# Nanobody design review: a HicB family protein

The starting design is a 126-residue nanobody (VHH) that settles into no confident pose on its target, a predicted HicB family nuclease of the RNase H fold from Candidatus Kentron sp. TC. Structures and binding outcomes alike are predictions from computed models, not measurements.

Target, possibly a single domain: MNQFTVILEQDEDGAWVSGCPLIPGCISQGKTRTDAIANIRETIRLCLEVRAEREMASNIETLQLEIAA

Starting nanobody: QVQLQESGGGLVQAGGSLRLSCAASGNIRHILEVGWYRQAPGKERELVASIHIAGYTNYADSVKGRFTISRDNAKNTVYLQMNSLKPEDTAVYYCAALDMFRYTFGQYREKRYDYWGQGTQVTVSS

The two are predicted to dock like this:
């Protein structure tokens, strides 16, 4: 089960914008916080399917570096 | 890149119906959001309806309950079904698309669409 970081922002009108920073273009919205979360969950799933179809691999590498003191 | 072509406009009597089509040249599943805008003479362009890749829709208050936006991925087309048309709906209707690969989180609130069709005239007579 993969975990994704989601960013939520509520504007002054009370609407919510949601996004997944790891996945470019993975953005949605909702009139409520609950709707925005449900919508971004589905949007993540769809964006990953589109990226898999185009054979777009993530170019992100994760390294752990040890810094001597 | 995506090219958009609108069709289905025309002259209709008040109370009538029209269905607009927006055919995309690219794979519509790669489009984050599709919207219909309209612009009447002497007025600013306004968002009428939009449909997001996740399936949720938004409508301008002036068309809620009368217009329905939908997407048919098999035909690579987005539709705007317009019922109970009023003379005030007279405008040029534009299809616009937001590319999922060109957008950042901060820019989404602006609803700045990347691709636009040429427009189709809808005229509603009283």
């Amino acid at each position: 089960m993969n975990q994704f970081t989601v960013i939520l922002e509520q504007d002054e009108d009370g609407a919510w914008v949601s996004g997944c920073p790891l996945i470019p273009g993975c953005i949605s919205q909702g009139k409520t916080r609950t709707d925005a979360i449900a919508n971004i969950r589905e949007t993540i799933r769809l964006c990953l399917e589109v990226r898999a179809e185009r054979e777009m691999a993530s170019n992100i590498e994760t390294l752990q570096l040890e810094i001597a003191a | 890149q995506v090219q958009l072509q609108e069709s289905g406009g025309g002259l209709v009597q008040a109370g009538g119906s029209l269905r607009l089509s927006c055919a995309a040249s690219g794979n519509i599943r790669h489009i984050l959001e599709v919207g219909w805008y309209r612009q009447a003479p002497g007025k600013e362009r306004e968002l009428v309806a939009s449909i997001h890749i996740a399936g949720y829709t938004n409508y301008a208050d002036s068309v809620k309950g009368r217009f329905t936006i939908s997407r048919d991925n098999a035909k690579n087309t987005v539709y705007l079904q317009m019922n109970s048309l009023k003379p005030e709906d007279t405008a040029v209707y534009y299809c616009a698309a937001l590319d999922m690969f060109r957008y950042t989180f901060g820019q989404y609130r602006e609803k700045r669409y990347d691709y636009w069709g040429q427009g189709t005239q809808v005229t509603v007579s009283s």

Numbering runs sequentially along each chain and follows no antibody scheme. Every change is made in the nanobody and compared with the reference, the best design up to that round.

## Round 1: Tyr108Met

The Tyr108Met variant is predicted to bind the target about as well as the reference. It trades an aromatic ring in CDR3 for a flexible, nonpolar chain. Neither design has a reliable pose, so there are no contacts to compare, and Tyr108 stays.

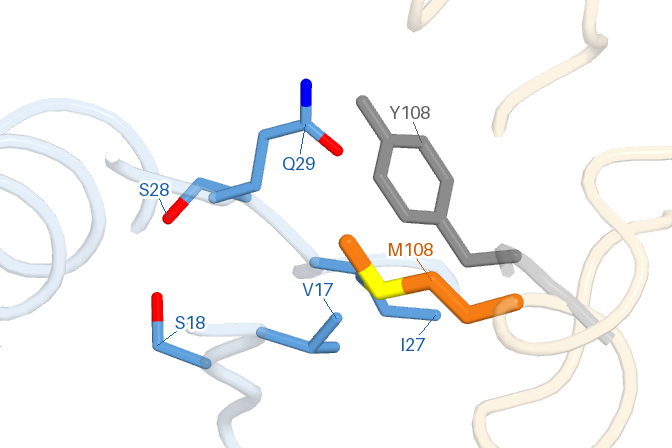
Tyr108Met near target Val17, Ile27 and Gln29, with the old side chain gray, the new one orange and target residues blue. Throughout, dashed lines are the polar contacts of just the one model drawn; the text follows the consensus of the predictions, so the two can differ.

## Round 2: Phe105Trp + Tyr108Arg

Phe105Trp + Tyr108Arg behaves as a poorer binder in the prediction. The pair enlarges one CDR3 ring and replaces another with a positive charge. The placement remains uncertain, and neither change can be blamed alone. Both are dropped.

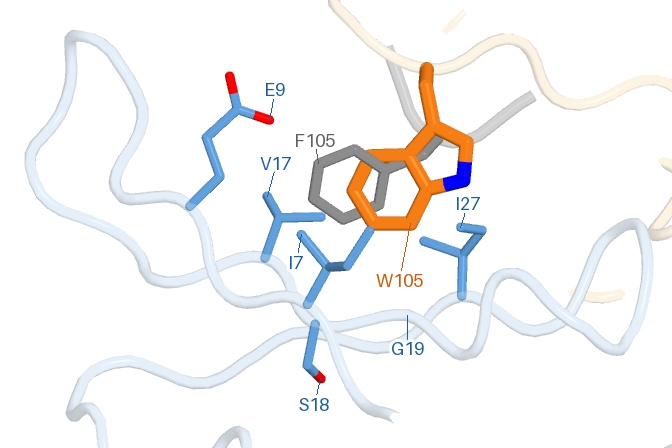
Phe105Trp with target Ile7, Glu9, Val17 and Ile27.

## Round 3: Arg109Lys

Once Arg109Lys is made, the predicted interaction is roughly preserved. Lysine keeps a long, positively charged side chain in CDR3, but with no settled pose the tie says little about what that charge does. Arg109 stays.

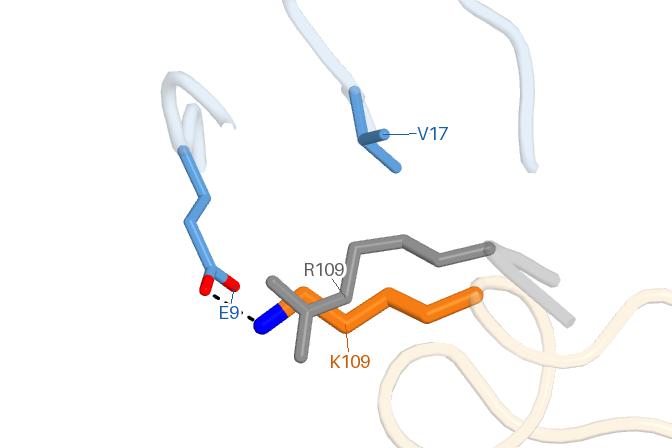
Arg109Lys with target Glu9 and Val17.

## Round 4: Leu32Met + Tyr108Asn

For Leu32Met + Tyr108Asn, computed binding is weaker than that of the reference. CDR1 loses a branched side chain for a straight one, and CDR3 loses a ring for a small amide. No dependable contacts emerge to explain the decline, and the pair is set aside.

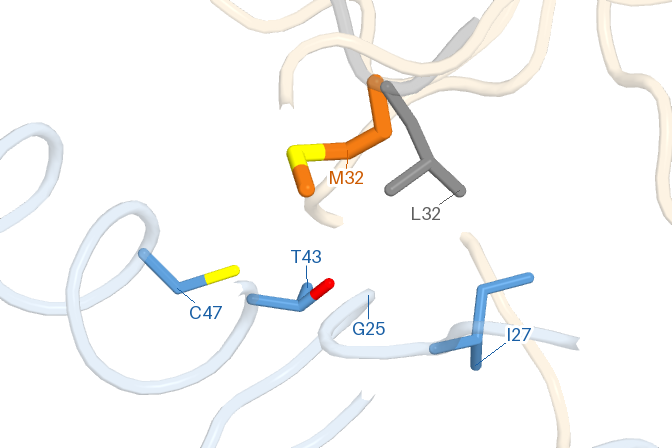
Leu32Met with target Gly25, Ile27, Thr43 and Cys47.

## Round 5: Tyr56Pro

Tyr56Pro makes predicted binding weaker. Proline removes an aromatic side chain and a backbone NH from CDR2 while restricting the loop's shape. Any of these could matter, but the pose is still unresolved. Tyr56 stays.

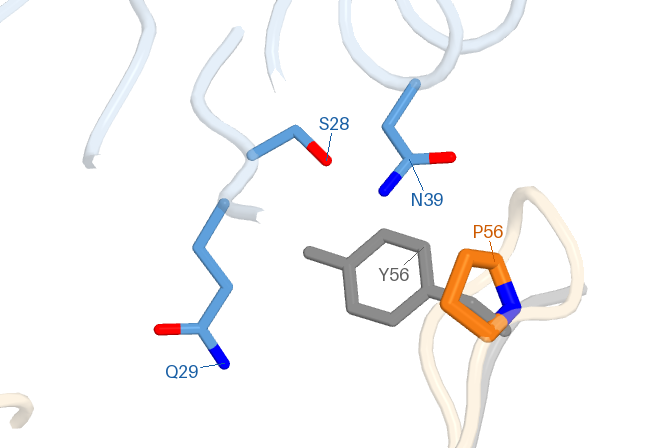
Tyr56Pro with target Ser28, Gln29 and Asn39.

## Round 6: Tyr56Ser + Tyr108Gly

The Tyr56Ser + Tyr108Gly variant is a worse predicted binder than the reference. It strips a ring from both CDR2 and CDR3, again without a convincing pose. Lost packing surface is a plausible cause, though the two effects cannot be separated. The starting design remains the reference.

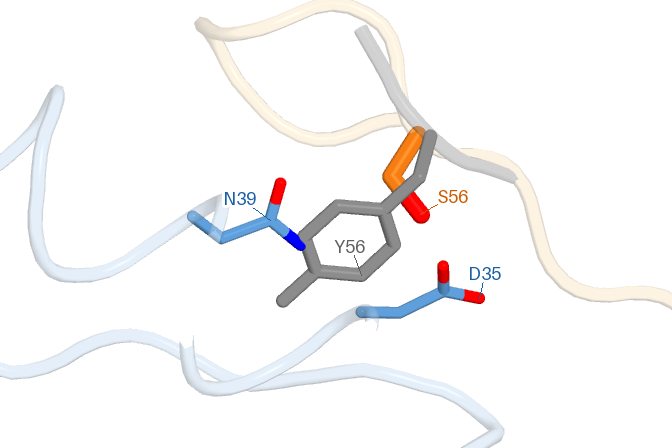
Tyr56Ser with target Asp35 and Asn39, the old binder laid onto the new pose.

## Round 7: Tyr103Thr

Tyr103Thr behaves as a greatly improved binder in the model and becomes the reference. The nanobody now has a confident pose. In CDR3, Thr103 lies against target Ile27, and its backbone forms a hydrogen bond with the backbone of Gly25 in a target loop.

That bond needs no particular side chain, so the benefit may come from size. A compact threonine could let the two backbones approach where tyrosine would hold them apart.

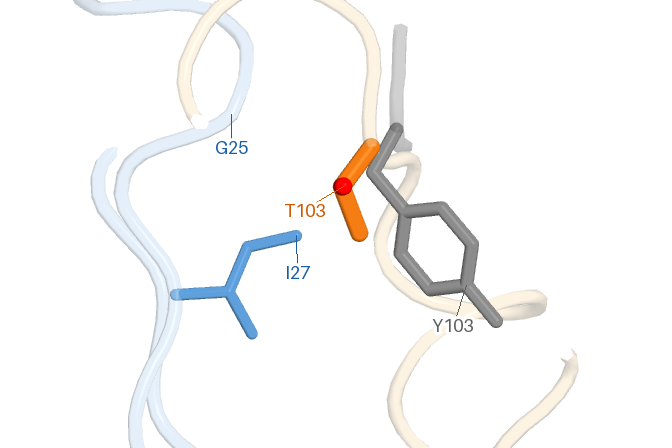
Tyr103Thr with target Gly25 and Ile27.

## Round 8: Ala54Pro

With Ala54Pro, the predicted interaction is severely undermined. In the reference, Ala54 of CDR2 rests against Glu42 on a target helix; with proline, the whole pose becomes uncertain. The ring may crowd the helix or force an unsuitable bend in CDR2. Ala54 stays.

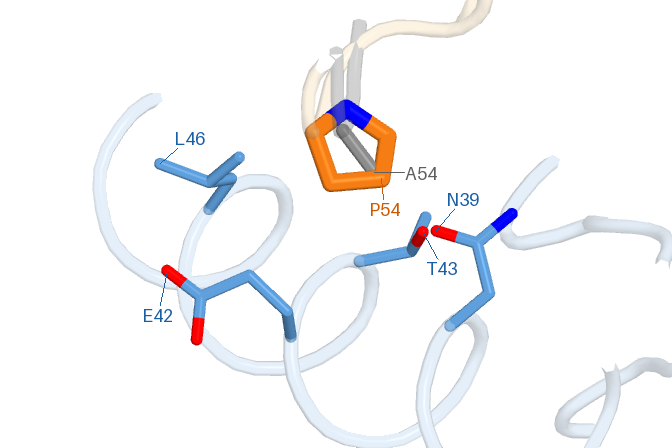
Ala54Pro with target Asn39, Glu42, Thr43 and Leu46.

## Round 9: Arg109Asn

Modelled binding of Arg109Asn is weaker than that of the reference. Arg109 forms a salt bridge with Glu9 on a target strand, whereas asparagine only grazes target Glu9 and Val17. The shorter, neutral side chain seems to give up the charge pairing without supplying packing in return. The change is dropped.

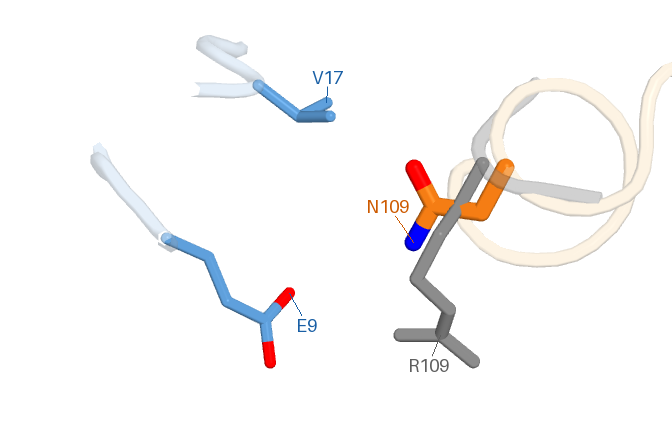
Arg109Asn with target Glu9 and Val17.

## Round 10: Ile53Met

Ile53Met makes predicted binding stronger and is carried forward. Ile53 in CDR2 contacts target Leu46, while methionine extends that contact along the helix to Thr43 and Cys47. Its longer, unbranched chain appears better able to follow this largely nonpolar surface. Leu32 of the nanobody's CDR1 also comes to rest on target Ile27, so part of the gain may be indirect.

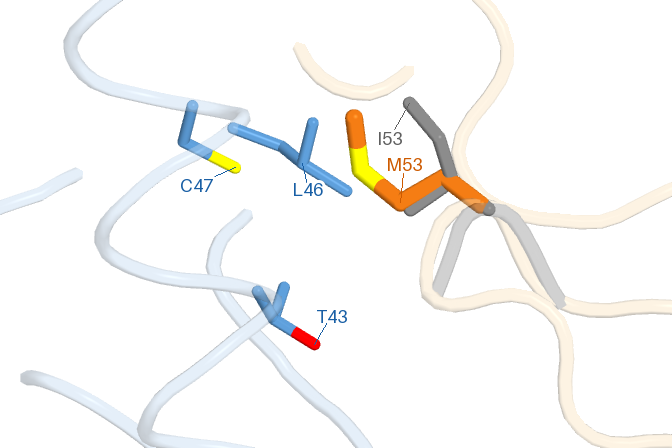
Ile53Met with target Thr43, Leu46 and Cys47.

## Round 11: Ala54Met

The Ala54Met variant is predicted to bind far worse than the reference. Alanine's contact with target Glu42 goes, along with any reliable pose. Although methionine suits the neighboring position, here there is probably too little room between CDR2 and the helix. Ala54 stays.

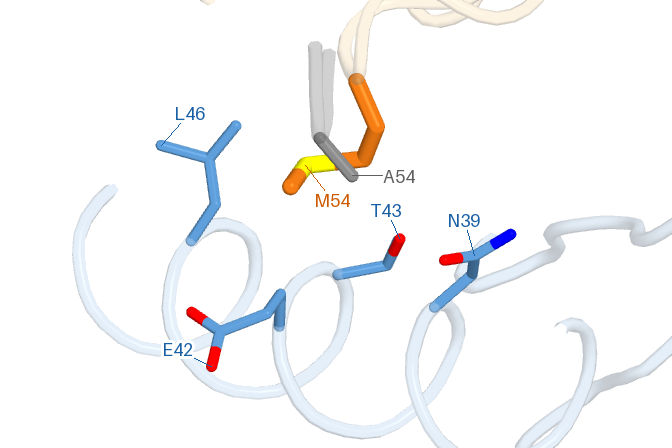
Ala54Met with target Asn39, Glu42, Thr43 and Leu46.

## Round 12: Ala54Thr

Ala54Thr behaves as a weaker binder in the model and is not kept. Threonine retains the contact with target Glu42 and adds Thr43, but the nanobody's Met53 loses its own contact with Thr43. Nanobody Tyr56 leaves target Ser28 for Gly30, and its hydrogen bond moves from the backbone of target Gln29 to that of Lys31. Nanobody Glu33 gains a hydrogen bond to target Gln29.

Even a modest increase in bulk thus appears to displace CDR2, and the new contacts do not make up for it. Together with proline and methionine, this points to a tight fit at position 54.

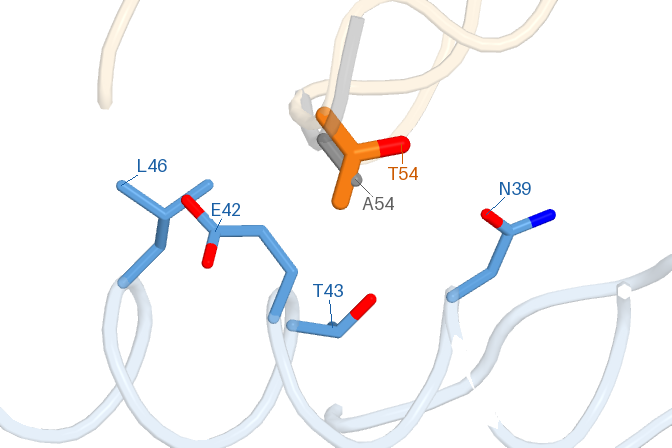
Ala54Thr with target Asn39, Glu42, Thr43 and Leu46.

## Round 13: Leu32Phe

Once Leu32Phe is made, the computed interaction is greatly weakened. Leu32 sits against target Ile27, but with phenylalanine the nanobody no longer docks with any certainty. Both residues are hydrophobic, so the likely problem is shape: a rigid ring may not fit where leucine does. Leu32 stays.

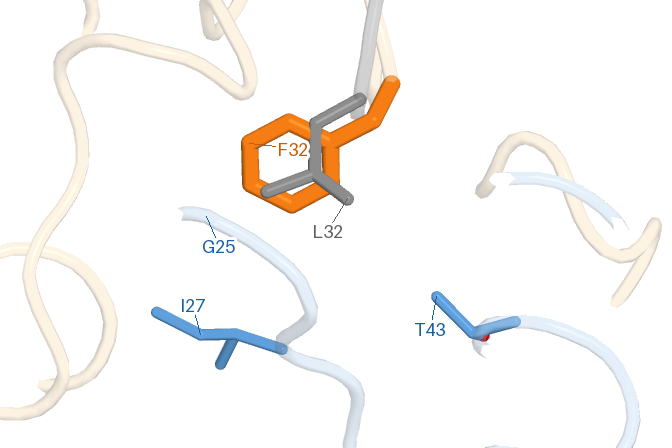
Leu32Phe with target Gly25, Ile27 and Thr43.

## Round 14: Arg109Ser

For Arg109Ser, predicted binding falls far below that of the reference. The salt bridge with target Glu9 disappears, and serine just brushes target Val17. Across the interface, nanobody His30 loses target Val50 and nanobody Met53 loses target Cys47. As with asparagine, a short side chain seems unable to hold the strands, and here the loosening reaches the helix too. The change is dropped.

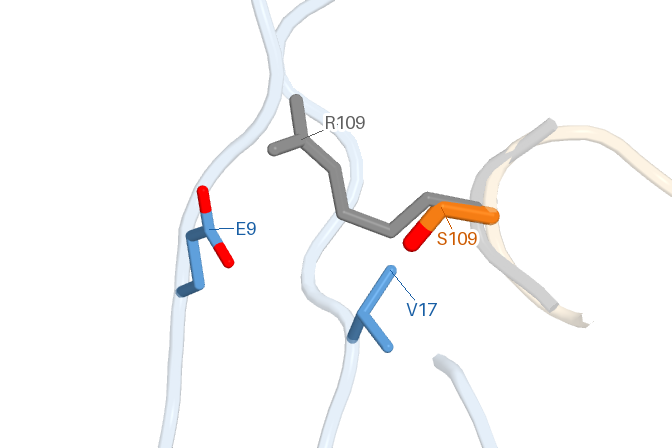
Arg109Ser with target Glu9 and Val17.

## Round 15: Thr104Val

Thr104Val makes modelled binding much weaker. Both side chains make only glancing contact with target Ile27, and elsewhere nanobody His30 loses its contact with target Val50. These small differences do not explain so large a drop. Valine has nearly threonine's shape but lacks the hydroxyl, which might help organize CDR3. Thr104 stays.

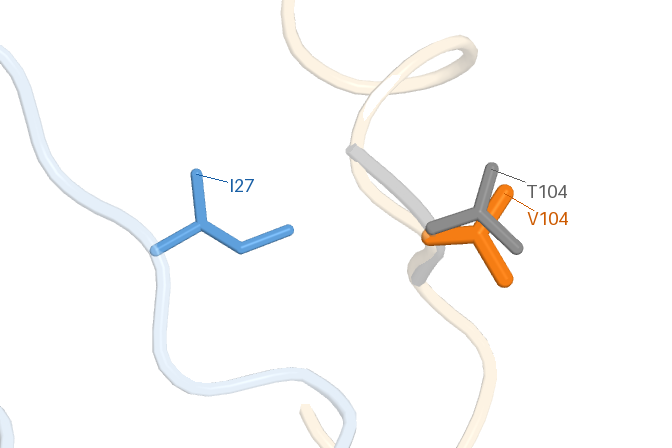
Thr104Val with target Ile27.

## Round 16: Arg102Leu + Arg109Met

The Arg102Leu + Arg109Met variant is a better predicted binder than the reference and replaces it. Position 102 in CDR3 has no lasting target contact as either arginine or leucine. Met109 gives up the salt bridge and instead lies across target Glu9, Asp11 and Val17. Nanobody Met100 gains contact with target Arg51, while nanobody Tyr108 loses target Ser28.

The salt bridge is therefore dispensable in this combination. Methionine has the reach that asparagine and serine lack, and may compensate by covering Val17 and the nonpolar parts of the acidic side chains. Leu102 could also help through loop shape or overall charge, so neither change earns the credit alone.

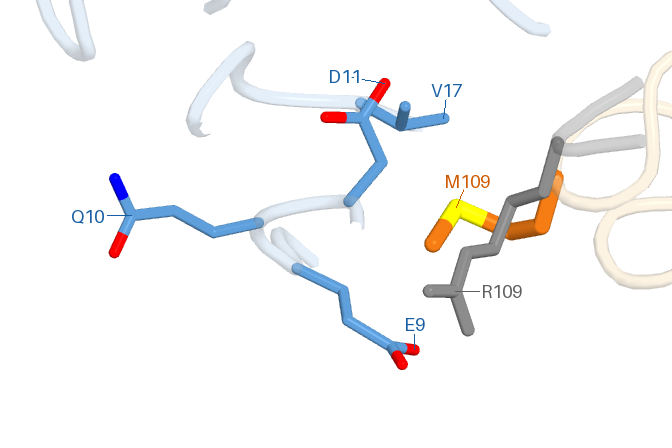
Arg109Met with target Glu9, Gln10, Asp11 and Val17.

## Round 17: Phe105Leu

Phe105Leu behaves as a poorer binder in the prediction. Phe105 spreads over the target's strands, touching Ile7, Glu9, Val17, Ser18, Gly19 and Ile27, and leucine retains only Ile27. A flat ring probably suits the shallow surface around target Gly19, which has no side chain. A new hydrogen bond from nanobody Tyr108 to target Gln29 does not offset the loss, and Phe105 stays.

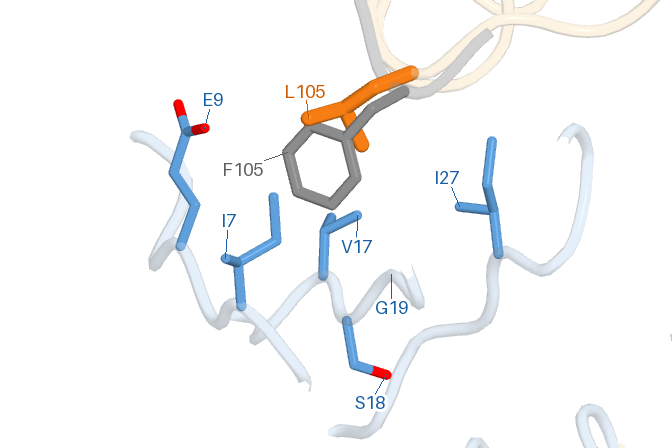
Phe105Leu with target Ile7, Glu9, Val17, Ser18, Gly19 and Ile27.

## Round 18: Thr103Leu

With Thr103Leu, the predicted interaction is sharply weakened. In the current reference, Thr103 only lightly touches target Gly25 and Ile27. Leucine presses more firmly on Ile27, but nanobody Phe105 loses target Ser18 and nanobody Met109 loses target Glu9. Nanobody Tyr108 exchanges its packing against target Gln29 for a hydrogen bond.

The larger side chain seems to shift CDR3 on the strands, consistent with the poor showing of tyrosine here. Thr103 stays.

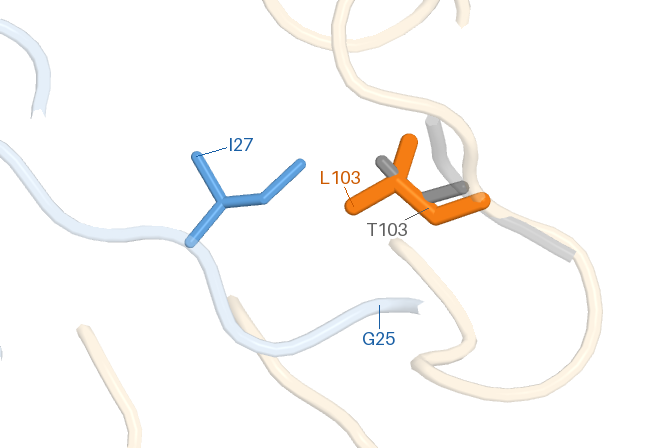
Thr103Leu with target Gly25 and Ile27.

## The final design

The best design is the reference from round 16, Ile53Met + Arg102Leu + Tyr103Thr + Arg109Met. It has a confident modelled interface and is predicted to bind far better than the starting nanobody.

Final sequence: QVQLQESGGGLVQAGGSLRLSCAASGNIRHILEVGWYRQAPGKERELVASIHMAGYTNYADSVKGRFTISRDNAKNTVYLQMNSLKPEDTAVYYCAALDMFLTTFGQYMEKRYDYWGQGTQVTVSS

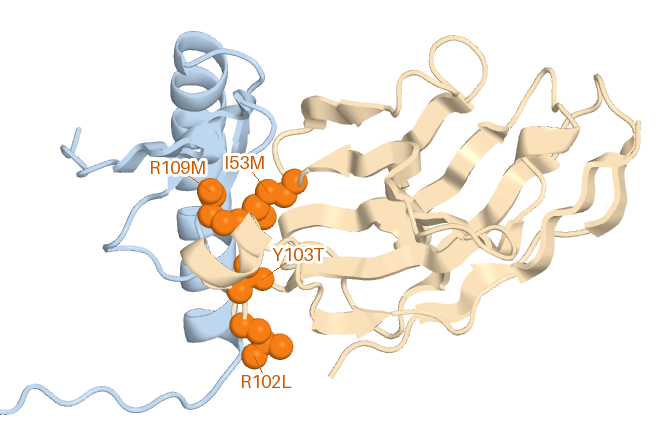
The final complex, with the target pale blue, the nanobody pale orange and side chains that differ from the start as orange spheres.

## What the predictions favor on this target

The predictions favor a binder that covers both the target's strands and the adjoining helix, largely through packing. On the strands, the nanobody's Phe105 supplies a broad aromatic face, and its Tyr108 lies over target Val17, Ile27 and Gln29. Position 109 does best with a long side chain: arginine pairs with target Glu9, and methionine, tested only alongside Leu102, packs there instead. Near target Ile27, the preferred nanobody residues are leucine at 32 and threonine at 103 and 104.

On the helix, the models favor flexible, nonpolar Met53 against target Thr43, Leu46 and Cys47, with small Ala54 beside it. The nanobody's Met100 and Phe101 cover target Val50 and Arg51, and its Arg29 forms a salt bridge with target Glu53. Nanobody His52 and Tyr56 hydrogen-bond to the target backbone at Ile27 and Gln29, respectively. Framework Lys64 lies near the like charge of target Lys31. Of these supporting positions, only 56 was varied, and only before a pose emerged.

The predictions argue against added bulk at nanobody positions 32, 54 and 103, proline at 54 or 56, loss of the hydroxyl at 104 or the ring at 105, and short polar residues at 109. A closer contact at one position is not expected to help if it displaces the rest of the loop.